# Reading a nanobody's interface with SufE

The starting design is a 118-residue nanobody, modelled with all three binding loops and part of its framework against a largely helical face of SufE, an Fe-S metabolism protein from Pseudomonadota. Every structure and binding effect here is computed, and none is measured in an experiment.

The SufE sequence: MTEMDNQEEIIETFDLFDDWLQKYQYIIDLGKELPELDKKYKVDKNLLAGCQSQVWLIHEYKDGLLHFYANSDAAIVSGLIALVMTIYSGQTPQYIVETEPDFIELIGLSSHLSQTRSNGLNAMIEKIQSIAQVHLD

The starting nanobody: QVQLQESGGGLVQAGGSLRLSCAASGYTSSIEITGWYRQAPGKEREFVAAINKVGVTDYADSVKGRFTISRDNAKNTVYLQMNSLKPEDTAVYYCAALTDSPDYTFYWGQGTQVTVSS

This is the structural model for those sequences.
């Protein structure tokens, strides 16, 4: 139940803010809460392709669920990671593949991010979904 | 560190125009979004307008169509063009900026007074 509502909860939270300065601050604050990835995983093989900022992504599959862990060297990107993790981490591979990232358009991120950041966000979600697809094959 | 300095406030007749400037200095490359808030005597501070790094603008309903926010990146300055001013626009106008710096994310200017006489 909670997993099915995660995108709606994000959308409702963003509606509480009257302006984009507050929305950006909220994104940055979410990123500050992101668990720090162990330094041994901050290596080139874990770098996500297609992002200008450094984003490291690792995953584990345990008990039928995929768990993702990611960090970035940029505060806004870390916040975007936190949003993505809220939706996709700790879910079944089937759920991940079937879940479209509708929140990006609905909270206005697509029109407020640079094209480079939008491409990086989409690349992260596509990578997560491709990892999940491997577990469905 | 980022410092914000407002200028351009003053007294203007209703229906008139005024342009506010917010000059940023220090580590300005980290700024993601800059905006204006205002606070009238006895009222809460309210959002007016904002412009982000890629030029997307955001306005409070009360100022849409009358106010225009813009940016000159070469001067690290954000402008608020205020047209068709009304007495209810009278307030102290504050510039605010949000940065992508891990240590400091929100900065405020000292404010500039705008007074619209009828």
């Amino acid at each position: 139940m909670t997993e099915m509502d995660n995108q709606e909860e994000i959308i409702e939270t963003f509606d509480l803010f009257d302006d984009w300065l507050q929305k950006y601050q909220y994104i940055i604050d979410l990123g500050k809460e992101l668990p720090e990835l162990d330094k041994k995983y901050k290596v080139d093989k874990n770098l996500l392709a297609g992002c200008q900022s450094q984003v490291w992504l690792i995953h584990e599959y345990k008990d039928g669920l995929l768990h993702f862990y990611a960090n970035s060297d940029a505060a806004i990107v870390s916040g975007l990671i936190a949003l993505v993790m809220t939706i996709y981490s700790g879910q079944t591979p089937q759920y991940i593949v079937e879940t479209e990232p509708d929140f990006i358009e609905l909270i206005g991120l697509s029109s407020h991010l640079s094209q480079t950041r939008s491409n990086g966000l989409n690349a992260m979600i596509e990578k997560i979904q491709s990892i999940a697809q491997v577990h469905l094959d | 560190q980022v410092q914000l300095q407002e200028s351009g406030g003053g007294l203007v007749q209703a229906g008139g125009s005024l342009r506010l400037s917010c000059a940023a200095s220090g580590y300005t490359s980290s700024i993601e979004i800059t905006g204006w808030y205002r606070q009238a005597p006895g009222k809460e501070r309210e959002f007016v307008a904002a412009i982000n790094k890629v030029g997307v603008t955001d306005y409070a309903d009360s100022v849409k169509g009358r106010f225009t926010i813009s940016r000159d990146n070469a001067k690290n300055t954000v402008y608020l063009q205020m047209n068709s001013l009304k007495p209810e626009d009278t307030a102290v106008y504050y510039c605010a900026a949000l940065t992508d710096s891990p240590d400091y994310t929100f900065y405020w200017g000292q404010g500039t007074q705008v007074t619209v006489s009828s």

Residues are numbered sequentially along each chain, without an antibody numbering scheme. CDR1 lies over the target's W20, L21 and Y24, while CDR2 reaches its H112 and S114. CDR3 stretches from the target's L21 across to A75 and I76. Each round applies its substitutions to the best design so far.

## The loops against SufE's helices

What does I33Y do in CDR1, where the isoleucine rests against the target's W20, L21 and Y24? It is predicted to diminish binding sharply. The model finds no reliable pose, possibly because a tyrosine ring cannot fit among these large side chains.

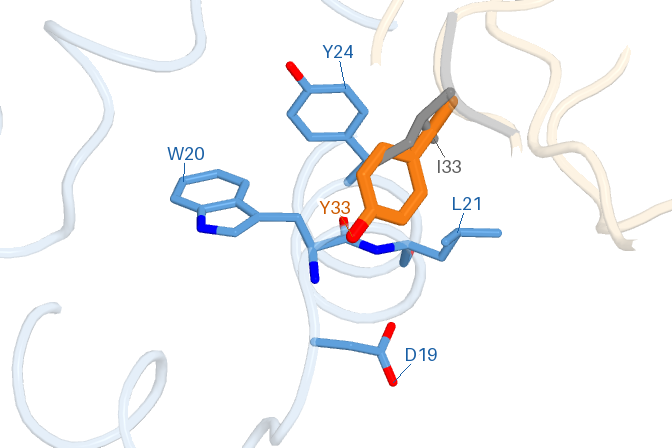
I33Y overlaid on the earlier pose, with the old side chain gray, the new one orange and the target's D19, W20, L21 and Y24 blue. In every panel, a dashed line is a polar contact in that particular model; only those that persist from model to model count as bonds in the text.

How does V56L fare, given that this CDR2 valine leans on the target's H112? Predicted binding diminishes. Leucine still touches H112, while the binder's D100 loses its packing against the target's I76. The longer side chain may shift how the nanobody sits.

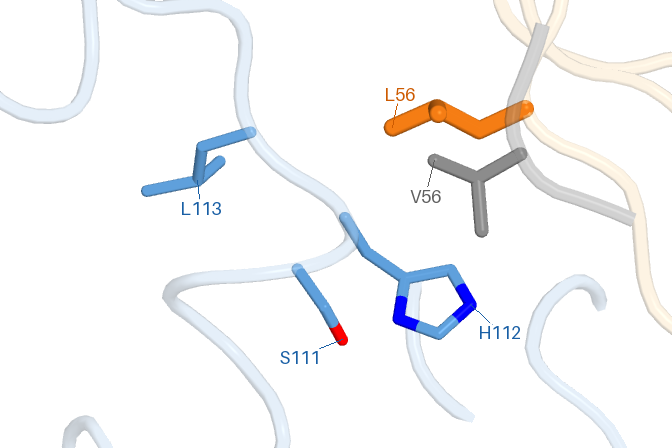
V56L beside the target's S111, H112 and L113.

What happens with N52R/T105R? In CDR2, N52 hydrogen-bonds to the target's Y24 and H112 backbone, and in CDR3, T105 hydrogen-bonds to its Q25. The pair is predicted to diminish binding greatly, and no dependable pose emerges. Long, charged arginines may be unable to reproduce those close bonds, though either could be responsible.

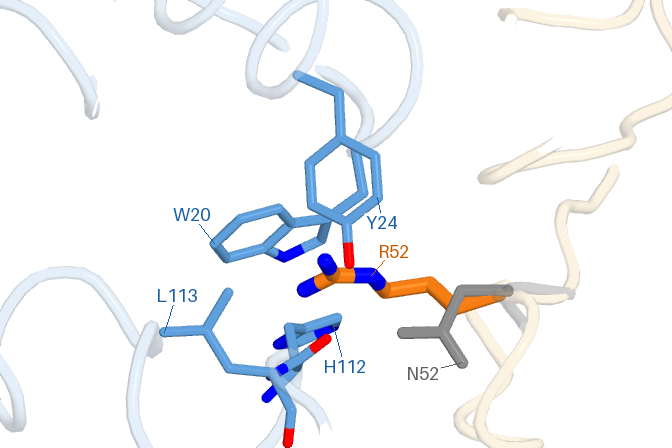
N52R overlaid on the earlier pose, near the target's W20, Y24, H112 and L113.

What about D100Y? This CDR3 aspartate packs against the target's A75 and I76, hydrogen-bonds to their backbone and forms a salt bridge with its R117. The substitution is predicted to diminish binding severely, leaving the pose uncertain. Tyrosine lacks the compact, negatively charged group that probably holds those contacts together.

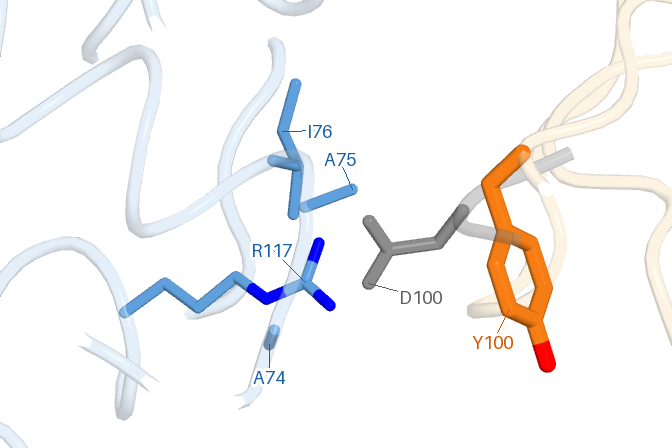
D100Y with the target's A74, A75, I76 and R117.

How does I33R play out, with arginine replacing the isoleucine that meets the target's W20, L21 and Y24? Binding is expected to diminish steeply. The model cannot place the nanobody with confidence, and burying a charge in this hydrophobic patch is a likely cost.

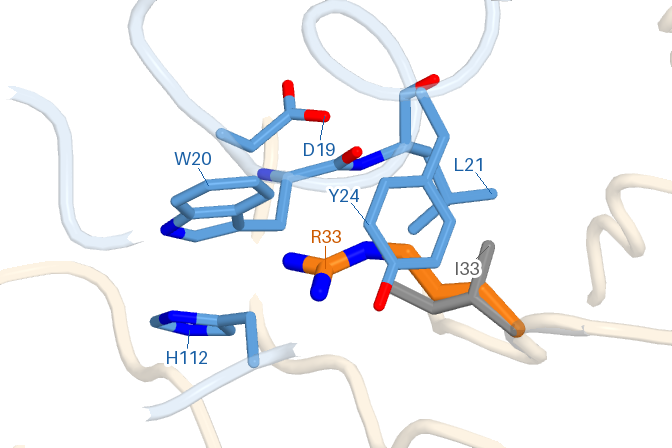
I33R overlaid on the earlier pose, among the target's D19, W20, L21, Y24 and H112.

What comes of T105S, which removes a methyl group from the threonine bonded to the target's Q25? It is predicted to boost binding, and this becomes the best design so far. Serine only grazes the target's Q25 and I28, but the binder's neighboring F106 now packs against Q25. Losing the branch may let CDR3 settle more comfortably on the helix.

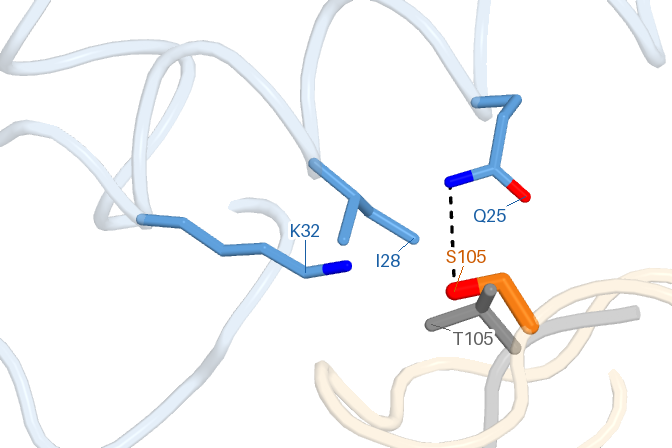
T105S next to the target's Q25, I28 and K32.

With S105 in place, what does G35R/L98F do? G35 in CDR1 hardly reaches the target's L21, while L98 in CDR3 lies against its Y24, Q25 and I28. Together they are predicted to diminish binding drastically, with no credible pose. Both add bulk facing the same helix, so crowding is plausible, but their effects cannot be separated.

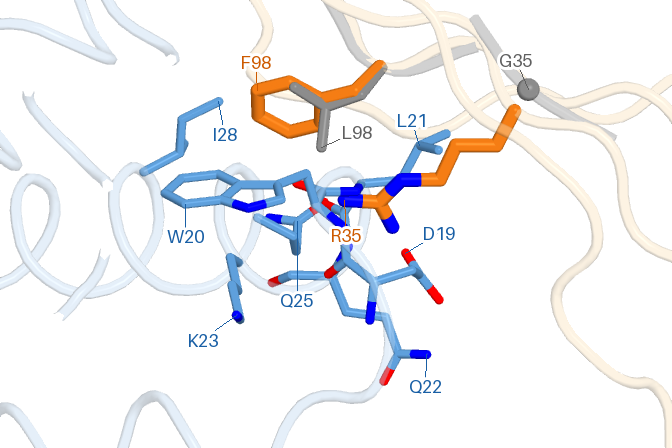
G35R/L98F overlaid on the earlier pose, with the target's D19, W20, L21, Q22, K23, Q25 and I28.

## CDR2 and the neighboring loops

What is the effect of D58M, at a CDR2 aspartate that hydrogen-bonds to the backbone of the target's W20? Computed binding diminishes greatly, and the pose becomes unreliable. Methionine is a poor hydrogen-bond acceptor, so it probably leaves that backbone without a partner.

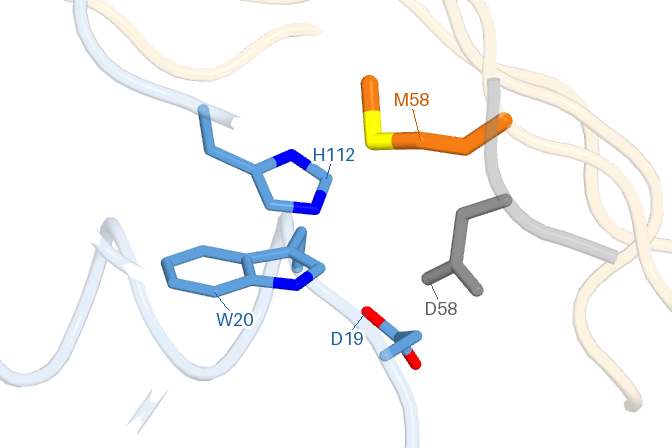
D58M near the target's D19, W20 and H112.

How does V54K/T99V turn out? V54 in CDR2 sits against the target's S114, and T99 in CDR3 just brushes its I28. The combination is predicted to diminish binding heavily, and the model settles on no clear pose. Lysine's charge may be unwelcome, or the threonine hydroxyl may help shape CDR3, but the pair cannot tell us which.

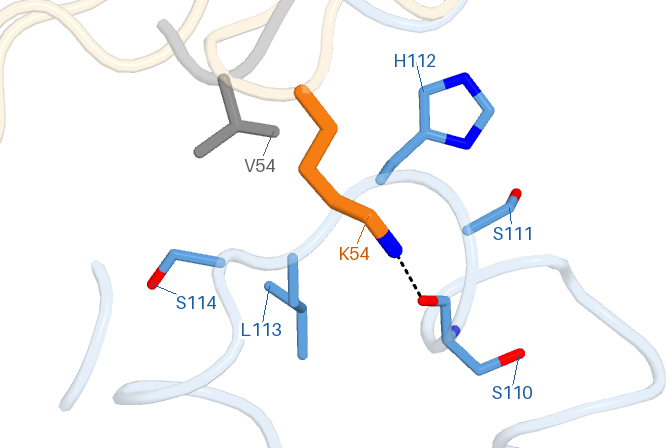
V54K alongside the target's S110, S111, H112, L113 and S114.

What about I33L, which swaps the isoleucine on the target's W20, L21 and Y24 for its isomer? This is predicted to diminish binding sharply. Leucine touches the same residues, though the binder's E32 loses its packing against Y24. That hardly explains so large a drop, but alongside the tyrosine and arginine results it suggests a site fitted to isoleucine's shape.

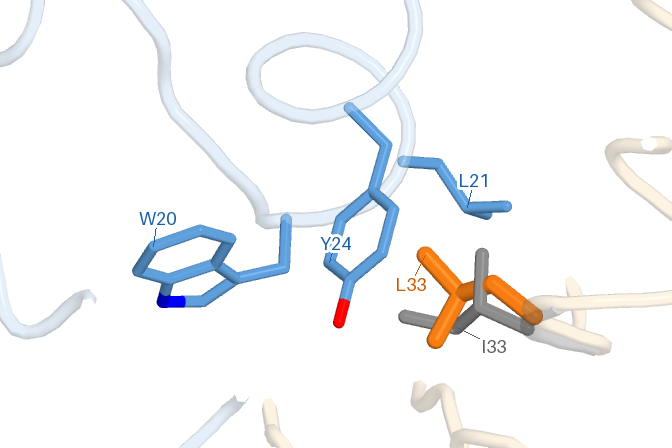
I33L against the target's W20, L21 and Y24.

What follows from V54L/P102F? V54 contacts the target's S114, while P102 in CDR3 rests on its K32 and bonds to it through the backbone. The pair is predicted to boost binding, and both substitutions carry forward.

F102 keeps the backbone bond and now packs against the target's D73, A74, A75 and S78. L54 adds contact with the target's L113, while the binder's N52 loses its bond to the H112 backbone. Extra buried surface probably helps, though this round alone cannot credit either substitution.

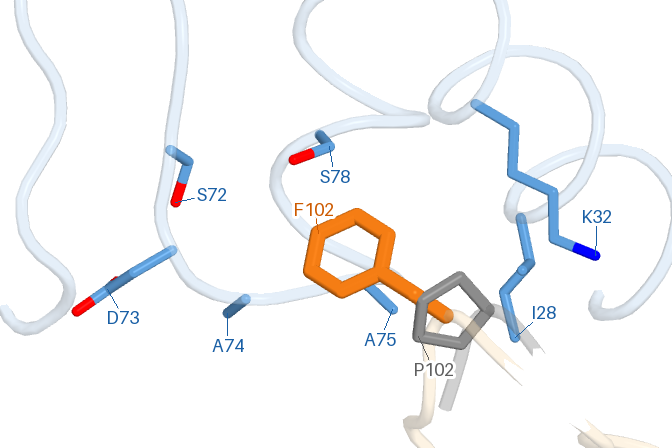
P102F with the target's I28, K32, S72, D73, A74, A75 and S78.

What happens when L54V restores valine in place of the leucine touching the target's L113 and S114? Predicted binding is essentially unchanged, so L54 stays. Valine gives up L113, while the binder's N52 and D58 each gain a hydrogen bond to the target's H112. Since F102 does about as well with either residue at 54, it appears to account for the previous gain.

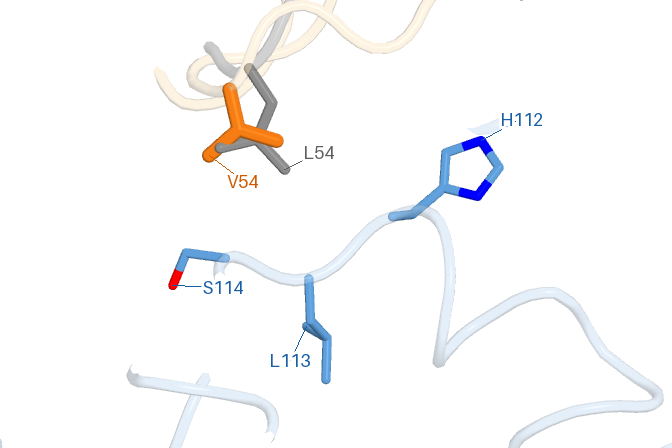
L54V beside the target's H112, L113 and S114.

## CDR3 and CDR2 around SufE's Y24

How does L98V fare, shortening the leucine that lies against the target's Y24, Q25 and I28? The model predicts a boost in binding, and V98 joins the best design so far. Valine packs against the target's L21 and Y24.

Elsewhere, the binder's N52 gains a hydrogen bond to the target's H112, and L54 takes over from V56 in packing against that histidine. The binder's D103 also gains a backbone bond to the target's K32. A smaller central side chain may let the surrounding loops seat better.

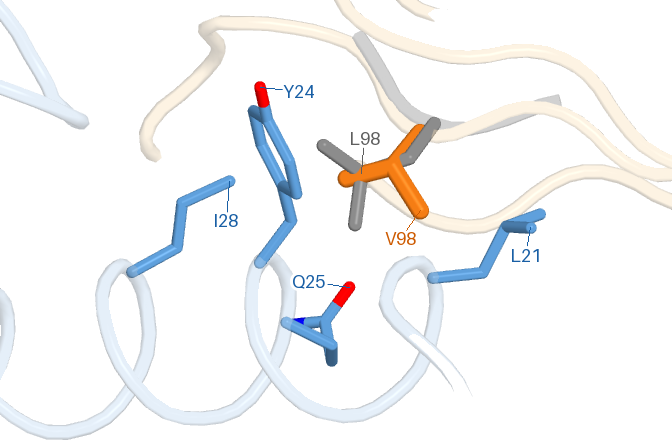
L98V facing the target's L21, Y24, Q25 and I28.

What does N52K/L54G do? N52 now hydrogen-bonds to the target's Y24 and H112, and L54 covers its H112, L113 and S114. These substitutions are predicted to diminish binding substantially. Lysine still bonds to Y24 and reaches the H112 backbone, but glycine makes no lasting contact, and the binder's V98 loses its packing on Y24. Lost packing or lysine's extra length could each explain the drop.

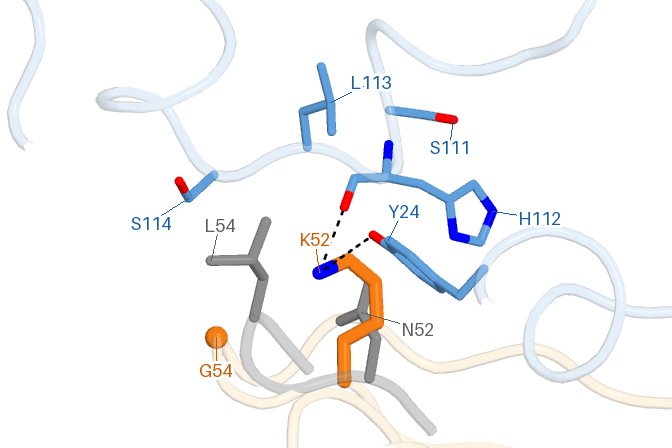
N52K/L54G with the target's Y24, S111, H112, L113 and S114.

What about S105N, now that the serine hydrogen-bonds to the target's Q25 and packs against its I28? Binding is predicted to stay about level, and serine is kept. Asparagine makes the same contacts, although the binder's D103 loses its backbone bond to the target's K32. Either small polar side chain seems able to partner Q25.

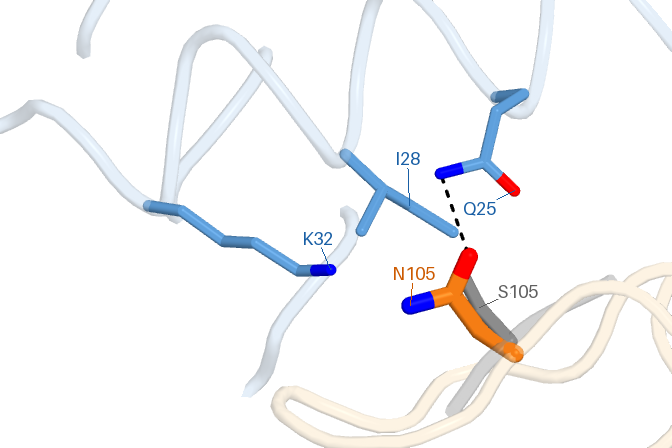
S105N near the target's Q25, I28 and K32.

How does D103Y turn out, at an aspartate that bonds to the target's K32 through its backbone? It makes little difference to predicted binding, so D103 remains. Tyrosine scarcely touches K32, while the binder's N52 gains a bond to the target's S111 backbone. The side chain at 103 probably contributes little to the interface.

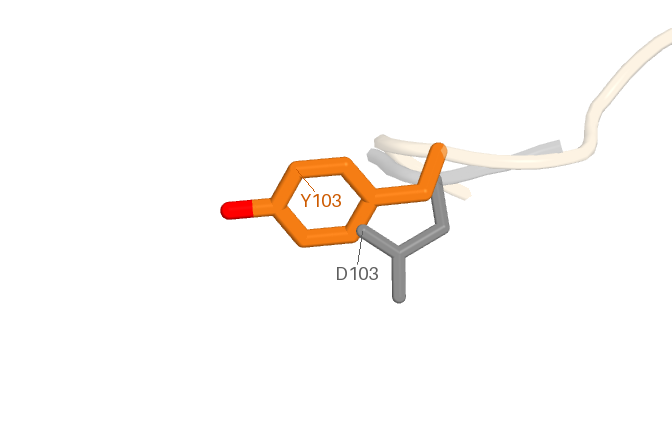
D103Y, with no target residue close enough to be drawn.

## What SufE wants from a binder

The best design overall carries V54L/L98V/P102F/T105S. Its modelled interface is confident, and it is predicted to bind far better than the starting nanobody.

Its sequence: QVQLQESGGGLVQAGGSLRLSCAASGYTSSIEITGWYRQAPGKEREFVAAINKLGVTDYADSVKGRFTISRDNAKNTVYLQMNSLKPEDTAVYYCAAVTDSFDYSFYWGQGTQVTVSS

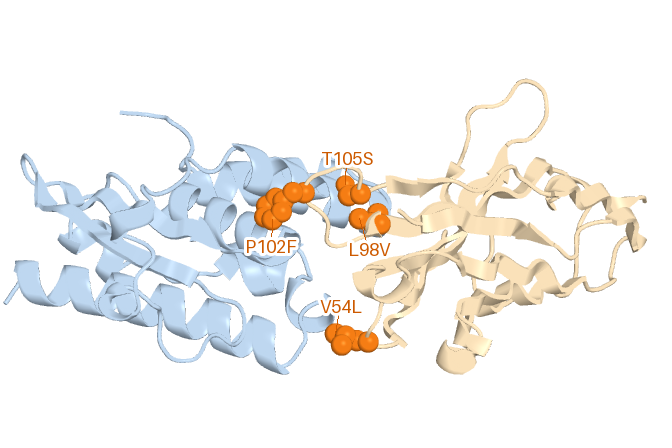
The whole final complex, with SufE pale blue, the nanobody pale orange and the side chains that differ from the start as orange spheres.

The predictions favor a closely fitted hydrophobic center over the target's W20, L21 and Y24, with isoleucine at binder position 33 and a compact valine at 98. The binder's F106 adds packing there, and its framework Y37 and F47 meet the target's D19, though none of these three is varied.

Around that center, the predictions favor keeping aspartate at 58, and at 100, where it joins the binder's E32 in pairing with the target's R117. Asparagine at 52 links the target's Y24 and H112, but is only replaced in paired substitutions. Phenylalanine suits 102, where it can cover the target's D73 to A75 and S78, and serine or asparagine suits 105. Position 54 accepts valine or leucine, and 103 tolerates tyrosine.

The changes to avoid, on these predictions, are reshaping I33, lengthening V56 and removing the charge at 58 or 100. Every variant that introduces arginine or lysine also fares much worse, although most carry a second substitution that may share the responsibility.